Minibinder design against the antibiotic biosynthesis monooxygenase from Rhodobacterales

The target was the antibiotic biosynthesis monooxygenase from Rhodobacterales.

Target sequence: MIVRIWQGWTTHENADAYEHLLTTKIIPAILAKEIPGLLDVEVFRRETEDETEFMTKYSFDKMDSVKLMAGGDPEKSFVPEEAQRVLKRFETFARHFEKKY

Starting minibinder: MSLREEIPEAMRAIYERFAALKRELGDEFAREGFEHLRRLGRIRARFYERLDEEGDSPELRREFDEALEEFLRDVEALVERVRRRQRRRRLQ

The two are predicted to dock like this:
């Protein structure tokens, strides 16, 4: 099992708008594609002093399945223009981990 | 029809139903339905894995049908709650 981790940050004021966009539009559209080998998608949120931090975790059966979603350079992230309008900053890459346990 | 053919047809039908429900009920349904969409994806993944490991059988098909029936009952309960909530707001 491969997990793909990506992070983005909002101002505190934009945090609820980004979470809403993520859970009602962005991730549902990805799930509806029925990407072979995509097993789950999870969203994590924490407040820091200055920013709200988000992490997305995509679970895949194998790395080939990640490439079906992400294309030829799987470490490059794709951040929709709508998300960029509410994000303060975000990672332009995603990290992949083999799940050991 | 085989289970390998049944799974994608069932998933497509349910995703189309979710899209229709979002059009009817709006973001209130979409927000509260997010966990149901994740659960549907896990059902899909579980039954493809089981199909690969166990092969197609009447018992595996029955278990898939039962998982979807339980899922759909939970979605219908959510739909009813959202519809009732929206109706109350219109009467106030």
């Amino acid at each position: 099992m491969i997990v793909r981790i990506w992070q983005g940050w909002t101002t505190h004021e934009n945090a609820d708008a980004y979470e809403h966009l993520l859970t009602t539009k962005i991730i549902p559209a990805i799930l509806a594609k029925e990407i072979p080998g995509l097993l789950d998608v999870e969203v994590f949120r924490r407040e820091t002093e200055d920013e709200t931090e988000f992490m997305t975790k995509y679970s895949f059966d194998k790395m080939d399945s990640v490439k079906l979603m992400a294309g030829g350079d799987p470490e490059k992230s794709f951040v929709p223009e709508e998300a960029q309008r509410v994000l303060k900053r975000f990672e332009t890459f995603a990290r992949h981990f083999e799940k050991k346990y | 029809m085989s289970l390998r053919e049944e799974i994608p047809e069932a998933m497509r039908a349910i995703y189309e139903r979710f899209a229709a429900l979002k059009r009817e009920l709006g973001d209130e349904f979409a927000r509260e339905g997010f966990e149901h969409l994740r659960r549907l994806g896990r059902i899909r993944a579980r039954f493809y894995e089981r199909l690969d490991e166990e092969g197609d059988s009447p018992e595996l098909r029955r278990e898939f049908d039962e998982a979807l029936e339980e899922f759909l009952r939970d979605v219908e309960a959510l739909v009813e709650r959202v519809r009732r909530r929206q109706r109350r707001r219109r009467l106030q």

All structures and changes in binding here were computed, not measured.

Step 1 made R31E and F34R in the starting design, the first template. The predicted affinity trailed the template's by far, and the variant could not be placed confidently on the target. In binder helix 2, F34 had packed against target T23, I27 and P28, while R31 grazed target H20 and T24. A charged arginine was probably a poor substitute for a ring on that largely nonpolar patch.

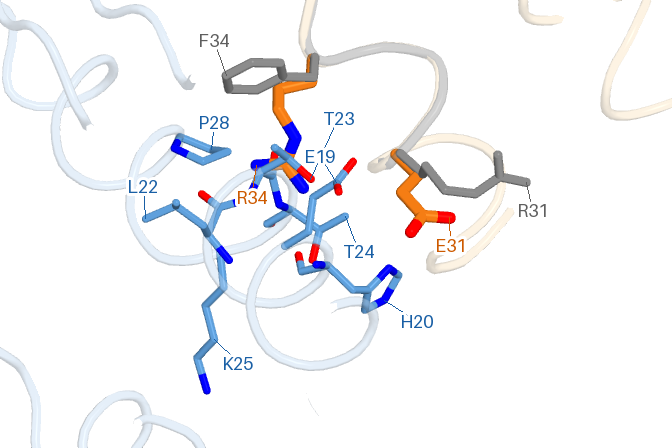
F34R and R31E, laid onto the template's pose near target H20, T23, T24 and P28, with old side chains gray, new ones orange and target residues blue. In every panel, a dashed line is a polar contact in that particular model; the text goes by what most predictions agree on, which may be fewer bonds.

Step 2 looked at L37Y and F64L. The predicted call was greatly reduced binding, with no reliable pose. Binder L37, in helix 2, had rested on target P28, where a larger, more polar tyrosine may not have fitted. Binder F64, in helix 3, had no steady target contact, so any effect there was presumably indirect.

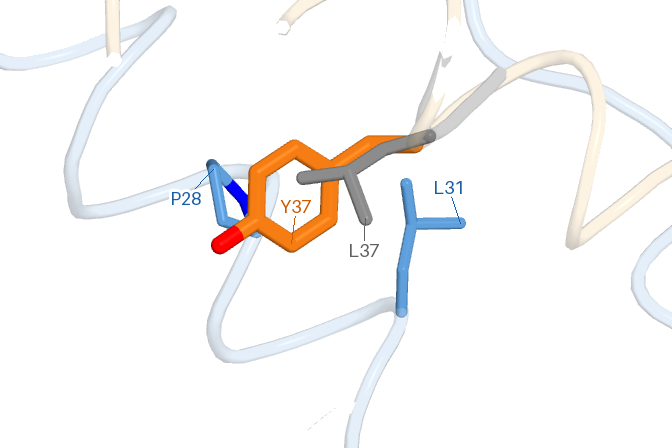
L37Y beside target P28 and L31.

In step 3, M11F, D27E and F34R were predicted to be very harmful to binding. Binder M11, in helix 1, had lain against target E34, and binder D27, in helix 2, had hydrogen-bonded to target H20. The new contacts were uncertain, but losing the binder's F34 ring was again a plausible cause.

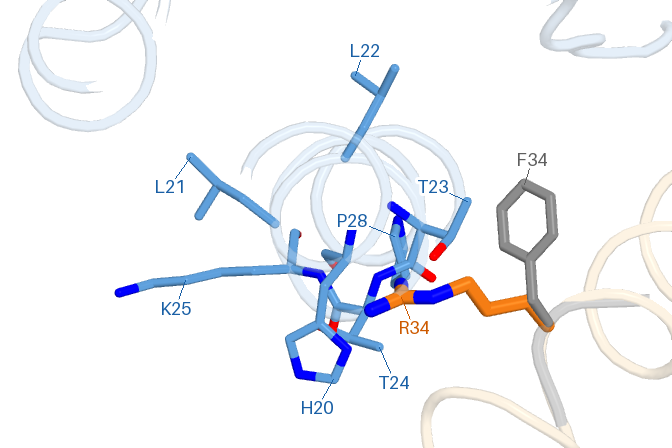
F34R, overlaid on the template's pose near target T23, T24 and P28.

Scoring F34R and L37Y in step 4 suggested far poorer binding, and no dependable complex emerged. Both original side chains had touched target P28 from neighboring helical turns. Proline offers a nonpolar ring to pack against, and replacing both its partners likely spoiled that fit.

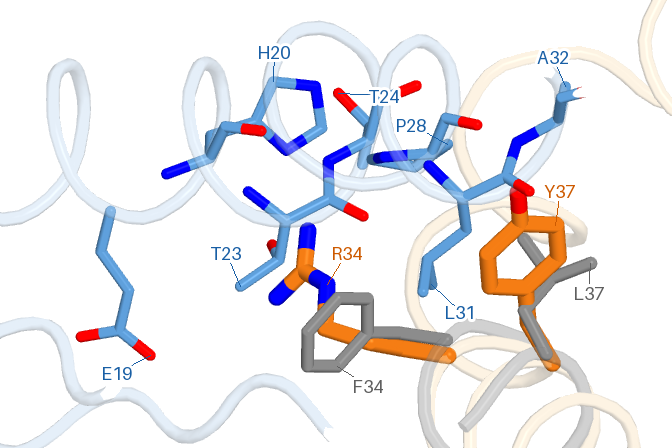
F34R and L37Y on the template's pose, near target T23, P28 and L31.

Step 5 introduced D27E, R31H and L37D. The expected affinity fell far below the template's, leaving the pose unresolved. Aspartate put a charge where leucine had covered target P28, a potentially costly exchange, although the two mutations near target H20 could also have contributed.

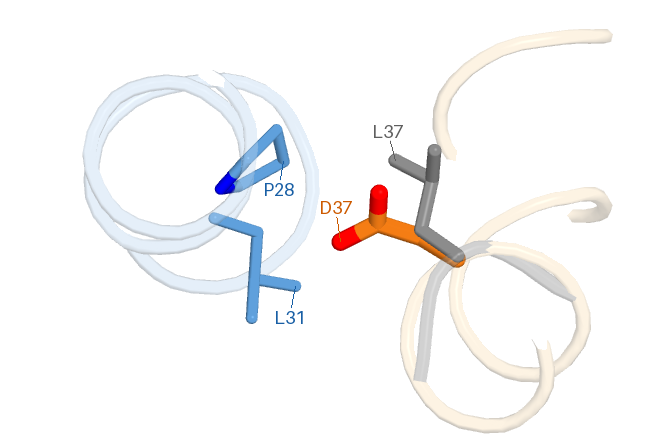
L37D, superimposed on the template's pose beside target P28 and L31.

Step 6 examined D27S, R38Y and A45Y. The prediction was much weaker binding, without a trustworthy placement. In binder helix 2, R38 had formed a salt bridge with target D40 and a hydrogen bond to the target V41 backbone, while A45 sat against target L39. Tyrosine could not supply the charge at the first position and may have crowded the second.

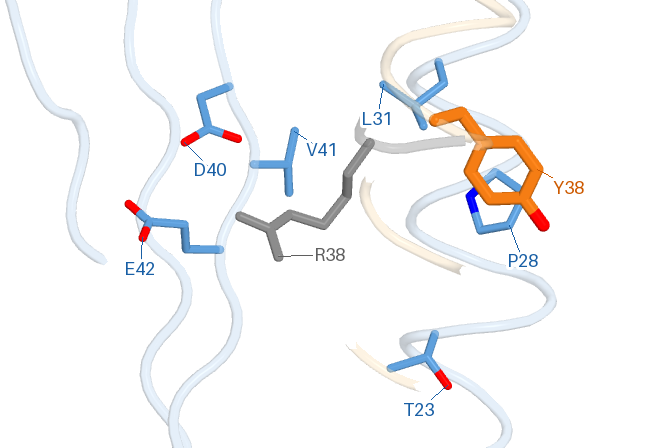
R38Y near target D40, V41 and E42.

For binding to the target, step 7's M11R, L37A and R44Y were computed to be severely damaging. Binder R44, in helix 2, had held target E34 through packing, a salt bridge and a backbone hydrogen bond. Tyrosine removed that charge, and alanine offered target P28 less surface. With no credible pose, these remained possible explanations only.

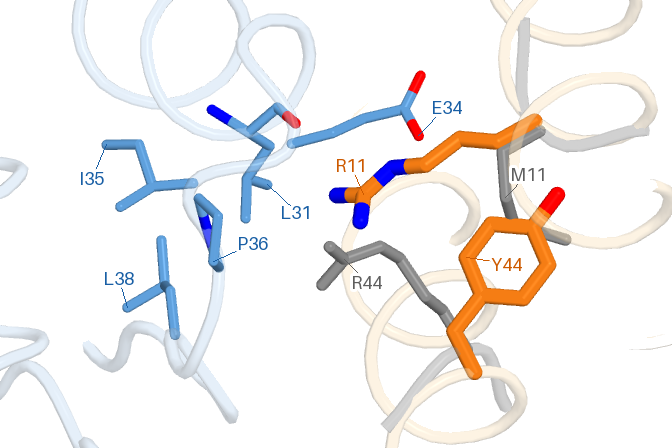
R44Y and M11R, laid onto the template's pose around target E34, I35 and P36.

Evaluating M11I and F34I in step 8 suggested much poorer binding, with the binder's position uncertain. Both mutations kept nonpolar side chains, so shape probably mattered too. A branched isoleucine may not have covered target T23, I27 and P28 as the flat ring had, though M11I could have shared the blame.

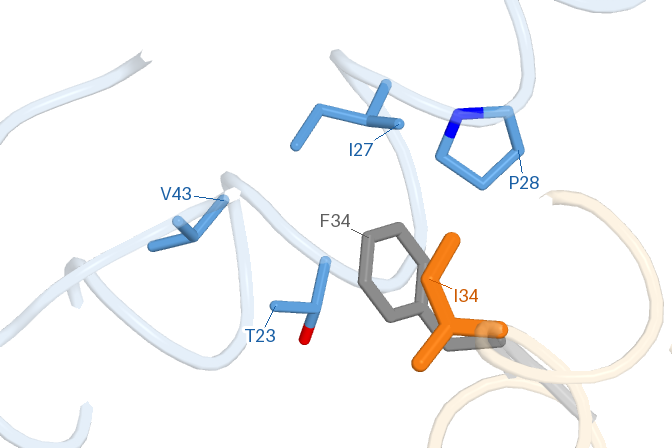
F34I near target T23, I27, P28 and V43.

Step 9 combined E6R, G41A and L72E. The predicted affinity exceeded the template's, and this variant became the template. Binder G41, in helix 2, had only brushed target L39, whereas alanine lightly touched target L31 as well. Its methyl group may have filled a small gap or steadied the helix. Binder positions 6 and 72 made no steady target contact before or after, but no mutation could be credited alone.

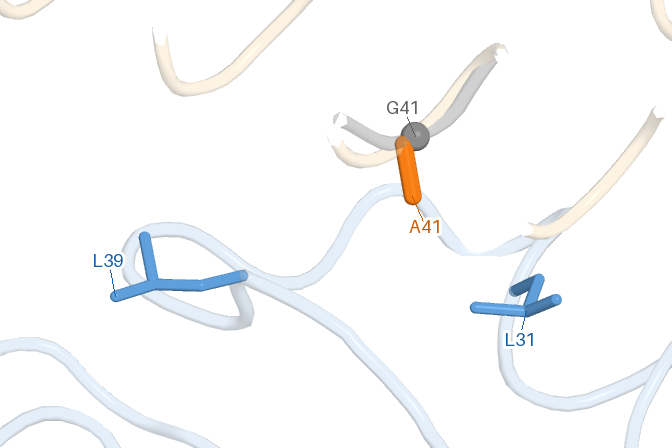
G41A beside target L31 and L39.

Step 10 looked at the reversion R6E together with R44Q. The predicted call was sharply reduced binding. The binder adopted a different pose, in which Q44 merely grazed target P28 in place of arginine's packing and salt bridge with target E34. Binder position 6 stayed off the interface, making the lost ion pair the likelier cause.

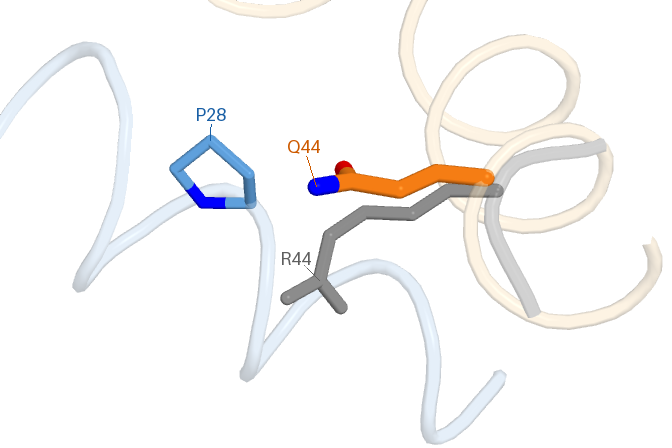
R44Q near target P28, with the old binder laid onto the new pose.

In step 11, K22P, R31Y and L37M were modelled as very harmful to binding and gave no convincing complex. Binder K22, in helix 1, had donated a hydrogen bond to the target T24 backbone. Proline could not do that and may have distorted the helix, though its effect was inseparable from those of the other mutations.

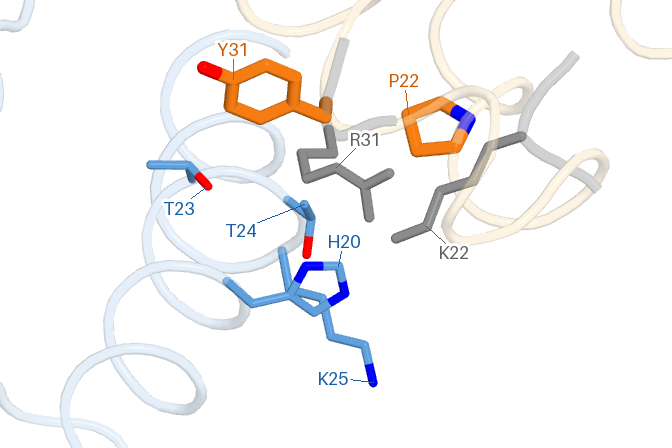
K22P and R31Y near target H20, T23, T24 and K25.

Scoring D27A and A45M in step 12 pointed to far poorer binding, with no settled pose. Alanine could not keep aspartate's hydrogen bond to target H20, and methionine may have been too long for the spot against target L39. Either could have accounted for the loss.

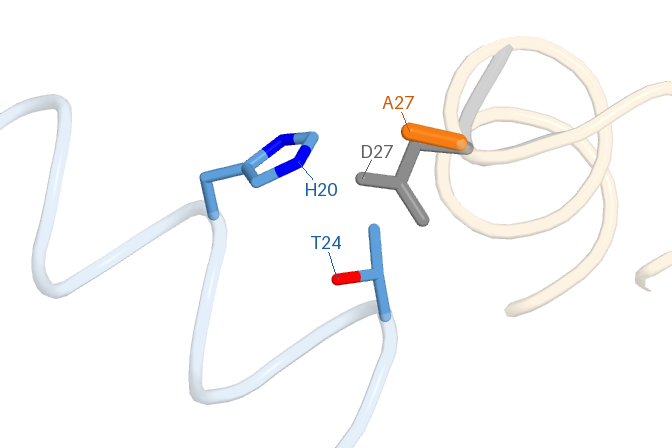
D27A on the template's pose, beside target H20 and T24.

Step 13 made R12L and Y15Q in helix 1. The computed affinity lagged far behind the template's, and the new contacts could not be established. Binder Y15 had packed against target L31, A32 and E34 and hydrogen-bonded to the L31 backbone, whereas binder R12 only skimmed target E34. Losing the broad aromatic surface seemed the larger problem.

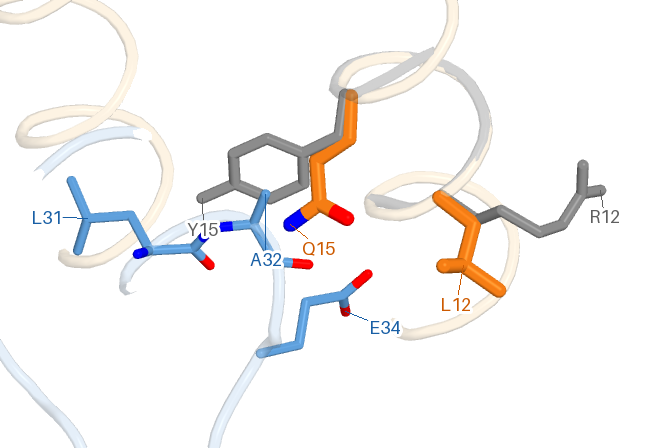
Y15Q and R12L, overlaid on the template's pose near target L31, A32 and E34.

Step 14 examined F34L and L60A. The prediction was greatly reduced binding, again without a reliable placement. Leucine, like isoleucine, may have covered the patch around target I27 less well than phenylalanine. Binder L60 had no steady target contact, but shortening it could have loosened the packing of helix 3.

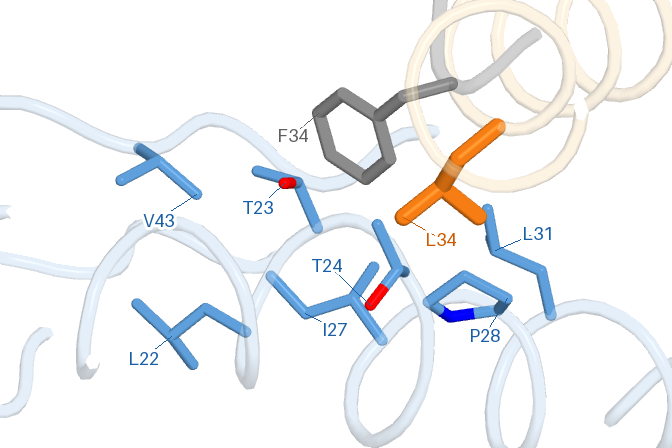
F34L, laid onto the template's pose near target T23, I27 and P28.

For binding to the target, step 15's D52K and F71L were predicted to be highly beneficial, and both entered the template. Neither binder position, in helices 2 and 3 respectively, touched the target steadily before or after, so the contacts did not explain the gain. Altered overall charge or internal packing may have contributed.

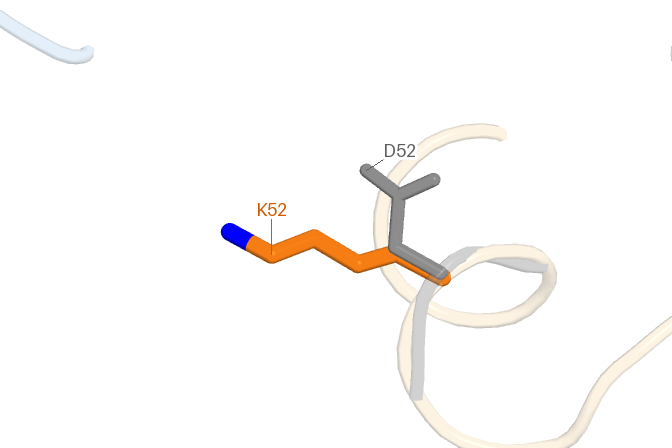
D52K, with no target residue close enough to be drawn.

Evaluating R12Y, K22S and R31E in step 16 suggested much poorer binding and left the pose in doubt. Serine was probably too short to reach the target T24 backbone as lysine had. R31E also reversed a charge that had lain lightly against target H20, T23 and T24, while R12Y added a ring near target E34.

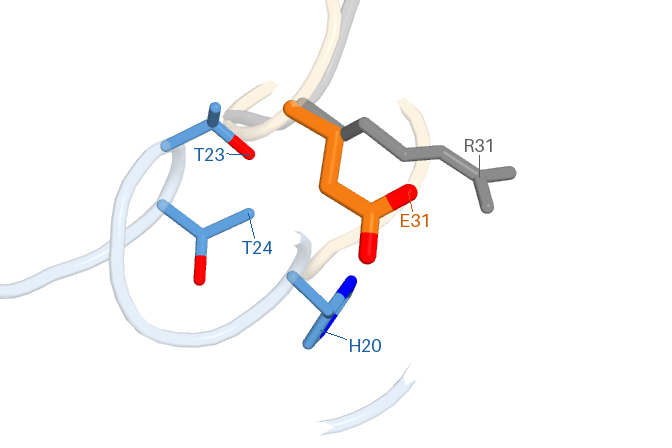
R31E on the template's pose, near target H20, T23 and T24.

Step 17 introduced M11F, A30G and D65E. The predicted affinity fell far short of the template's. Binder position 11 lost its packing against target E34, position 30 lost its packing against target T24, and position 65 remained off the interface. Target E34 also lost its packing with binder Y15 and its salt bridge with binder R44. The bulky ring may have disturbed that cluster, and glycine may have weakened helix 2.

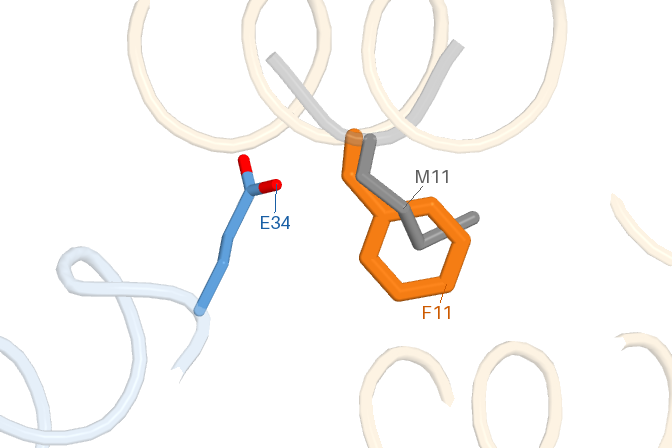
M11F near target E34.

Step 18 looked at M11V and H36N. The predicted call was enhanced binding, and the template took both mutations. Valine kept the packing against target E34, although binder Y15 lost its hydrogen bond to the target L31 backbone. Binder position 36, in helix 2, had no steady target contact in either form. A compact side chain may have suited position 11, but the contacts showed no clear reason for the gain.

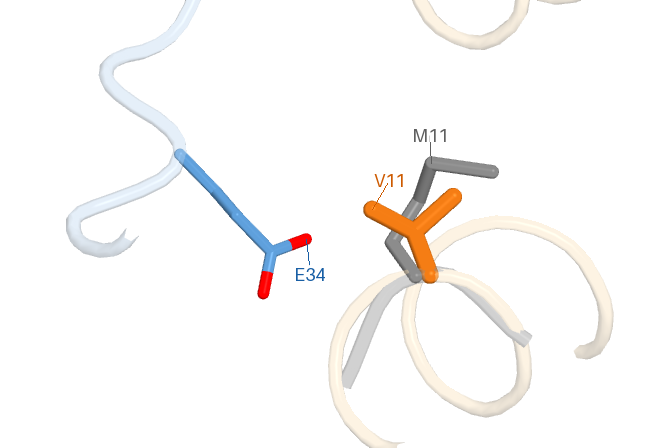
M11V near target E34.

In step 19, R12K and A45L were predicted to be very harmful to binding. Lysine still grazed target E34, leucine still packed against target L39, and binder Y15 regained its backbone hydrogen bond. However, binder R42 lost its packing against target D40, and binder R44 lost a hydrogen bond to the target I35 backbone. The larger leucine may have nudged helix 2 out of place.

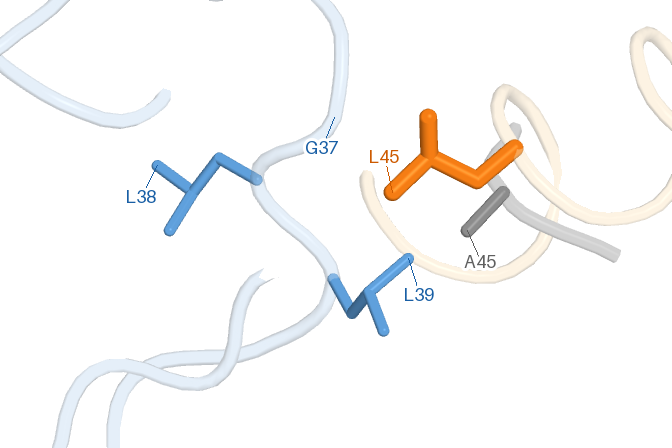
A45L beside target G37, L38 and L39.

The best design was the template from step 18, carrying E6R, M11V, H36N, G41A, D52K, F71L and L72E. It was predicted to bind far better than the start, through a confidently modelled interface.

Final sequence: MSLRERIPEAVRAIYERFAALKRELGDEFAREGFENLRRLARIRARFYERLKEEGDSPELRREFDEALEELERDVEALVERVRRRQRRRRLQ

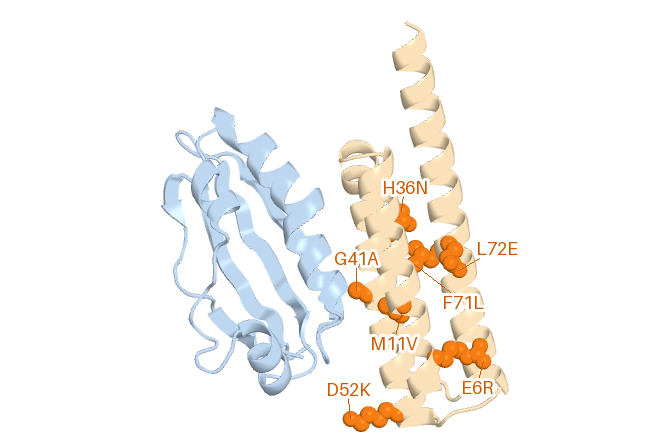
The whole final complex, with the target pale blue, the binder pale orange and side chains that differ from the start as orange spheres.

The predictions favored a nonpolar center, with binder F34 on target T23, I27 and P28, binder L37 on target P28, and binder Y15 across target L31, A32 and E34. Beside it, they favored arginines facing acidic residues: binder R38 paired with target D40 and E42, binder R42 with target D40, and binder R44 with target E34. Polar side chains held the target's helix, with binder D27 and R31 hydrogen-bonding to target H20 and binder K22 to the target T24 backbone. Small side chains suited the close approaches, namely valine at binder position 11 and alanine at 30, 41 and 45.

The predictions disfavored variants that replaced binder Y15, F34 or L37, removed the charge of R38 or R44, altered K22, D27 or R31, or enlarged A45. Because mutations always came in groups, each positional preference was an inference. The predicted gains came from keeping the main contacts while making modest changes beside them and others away from the interface.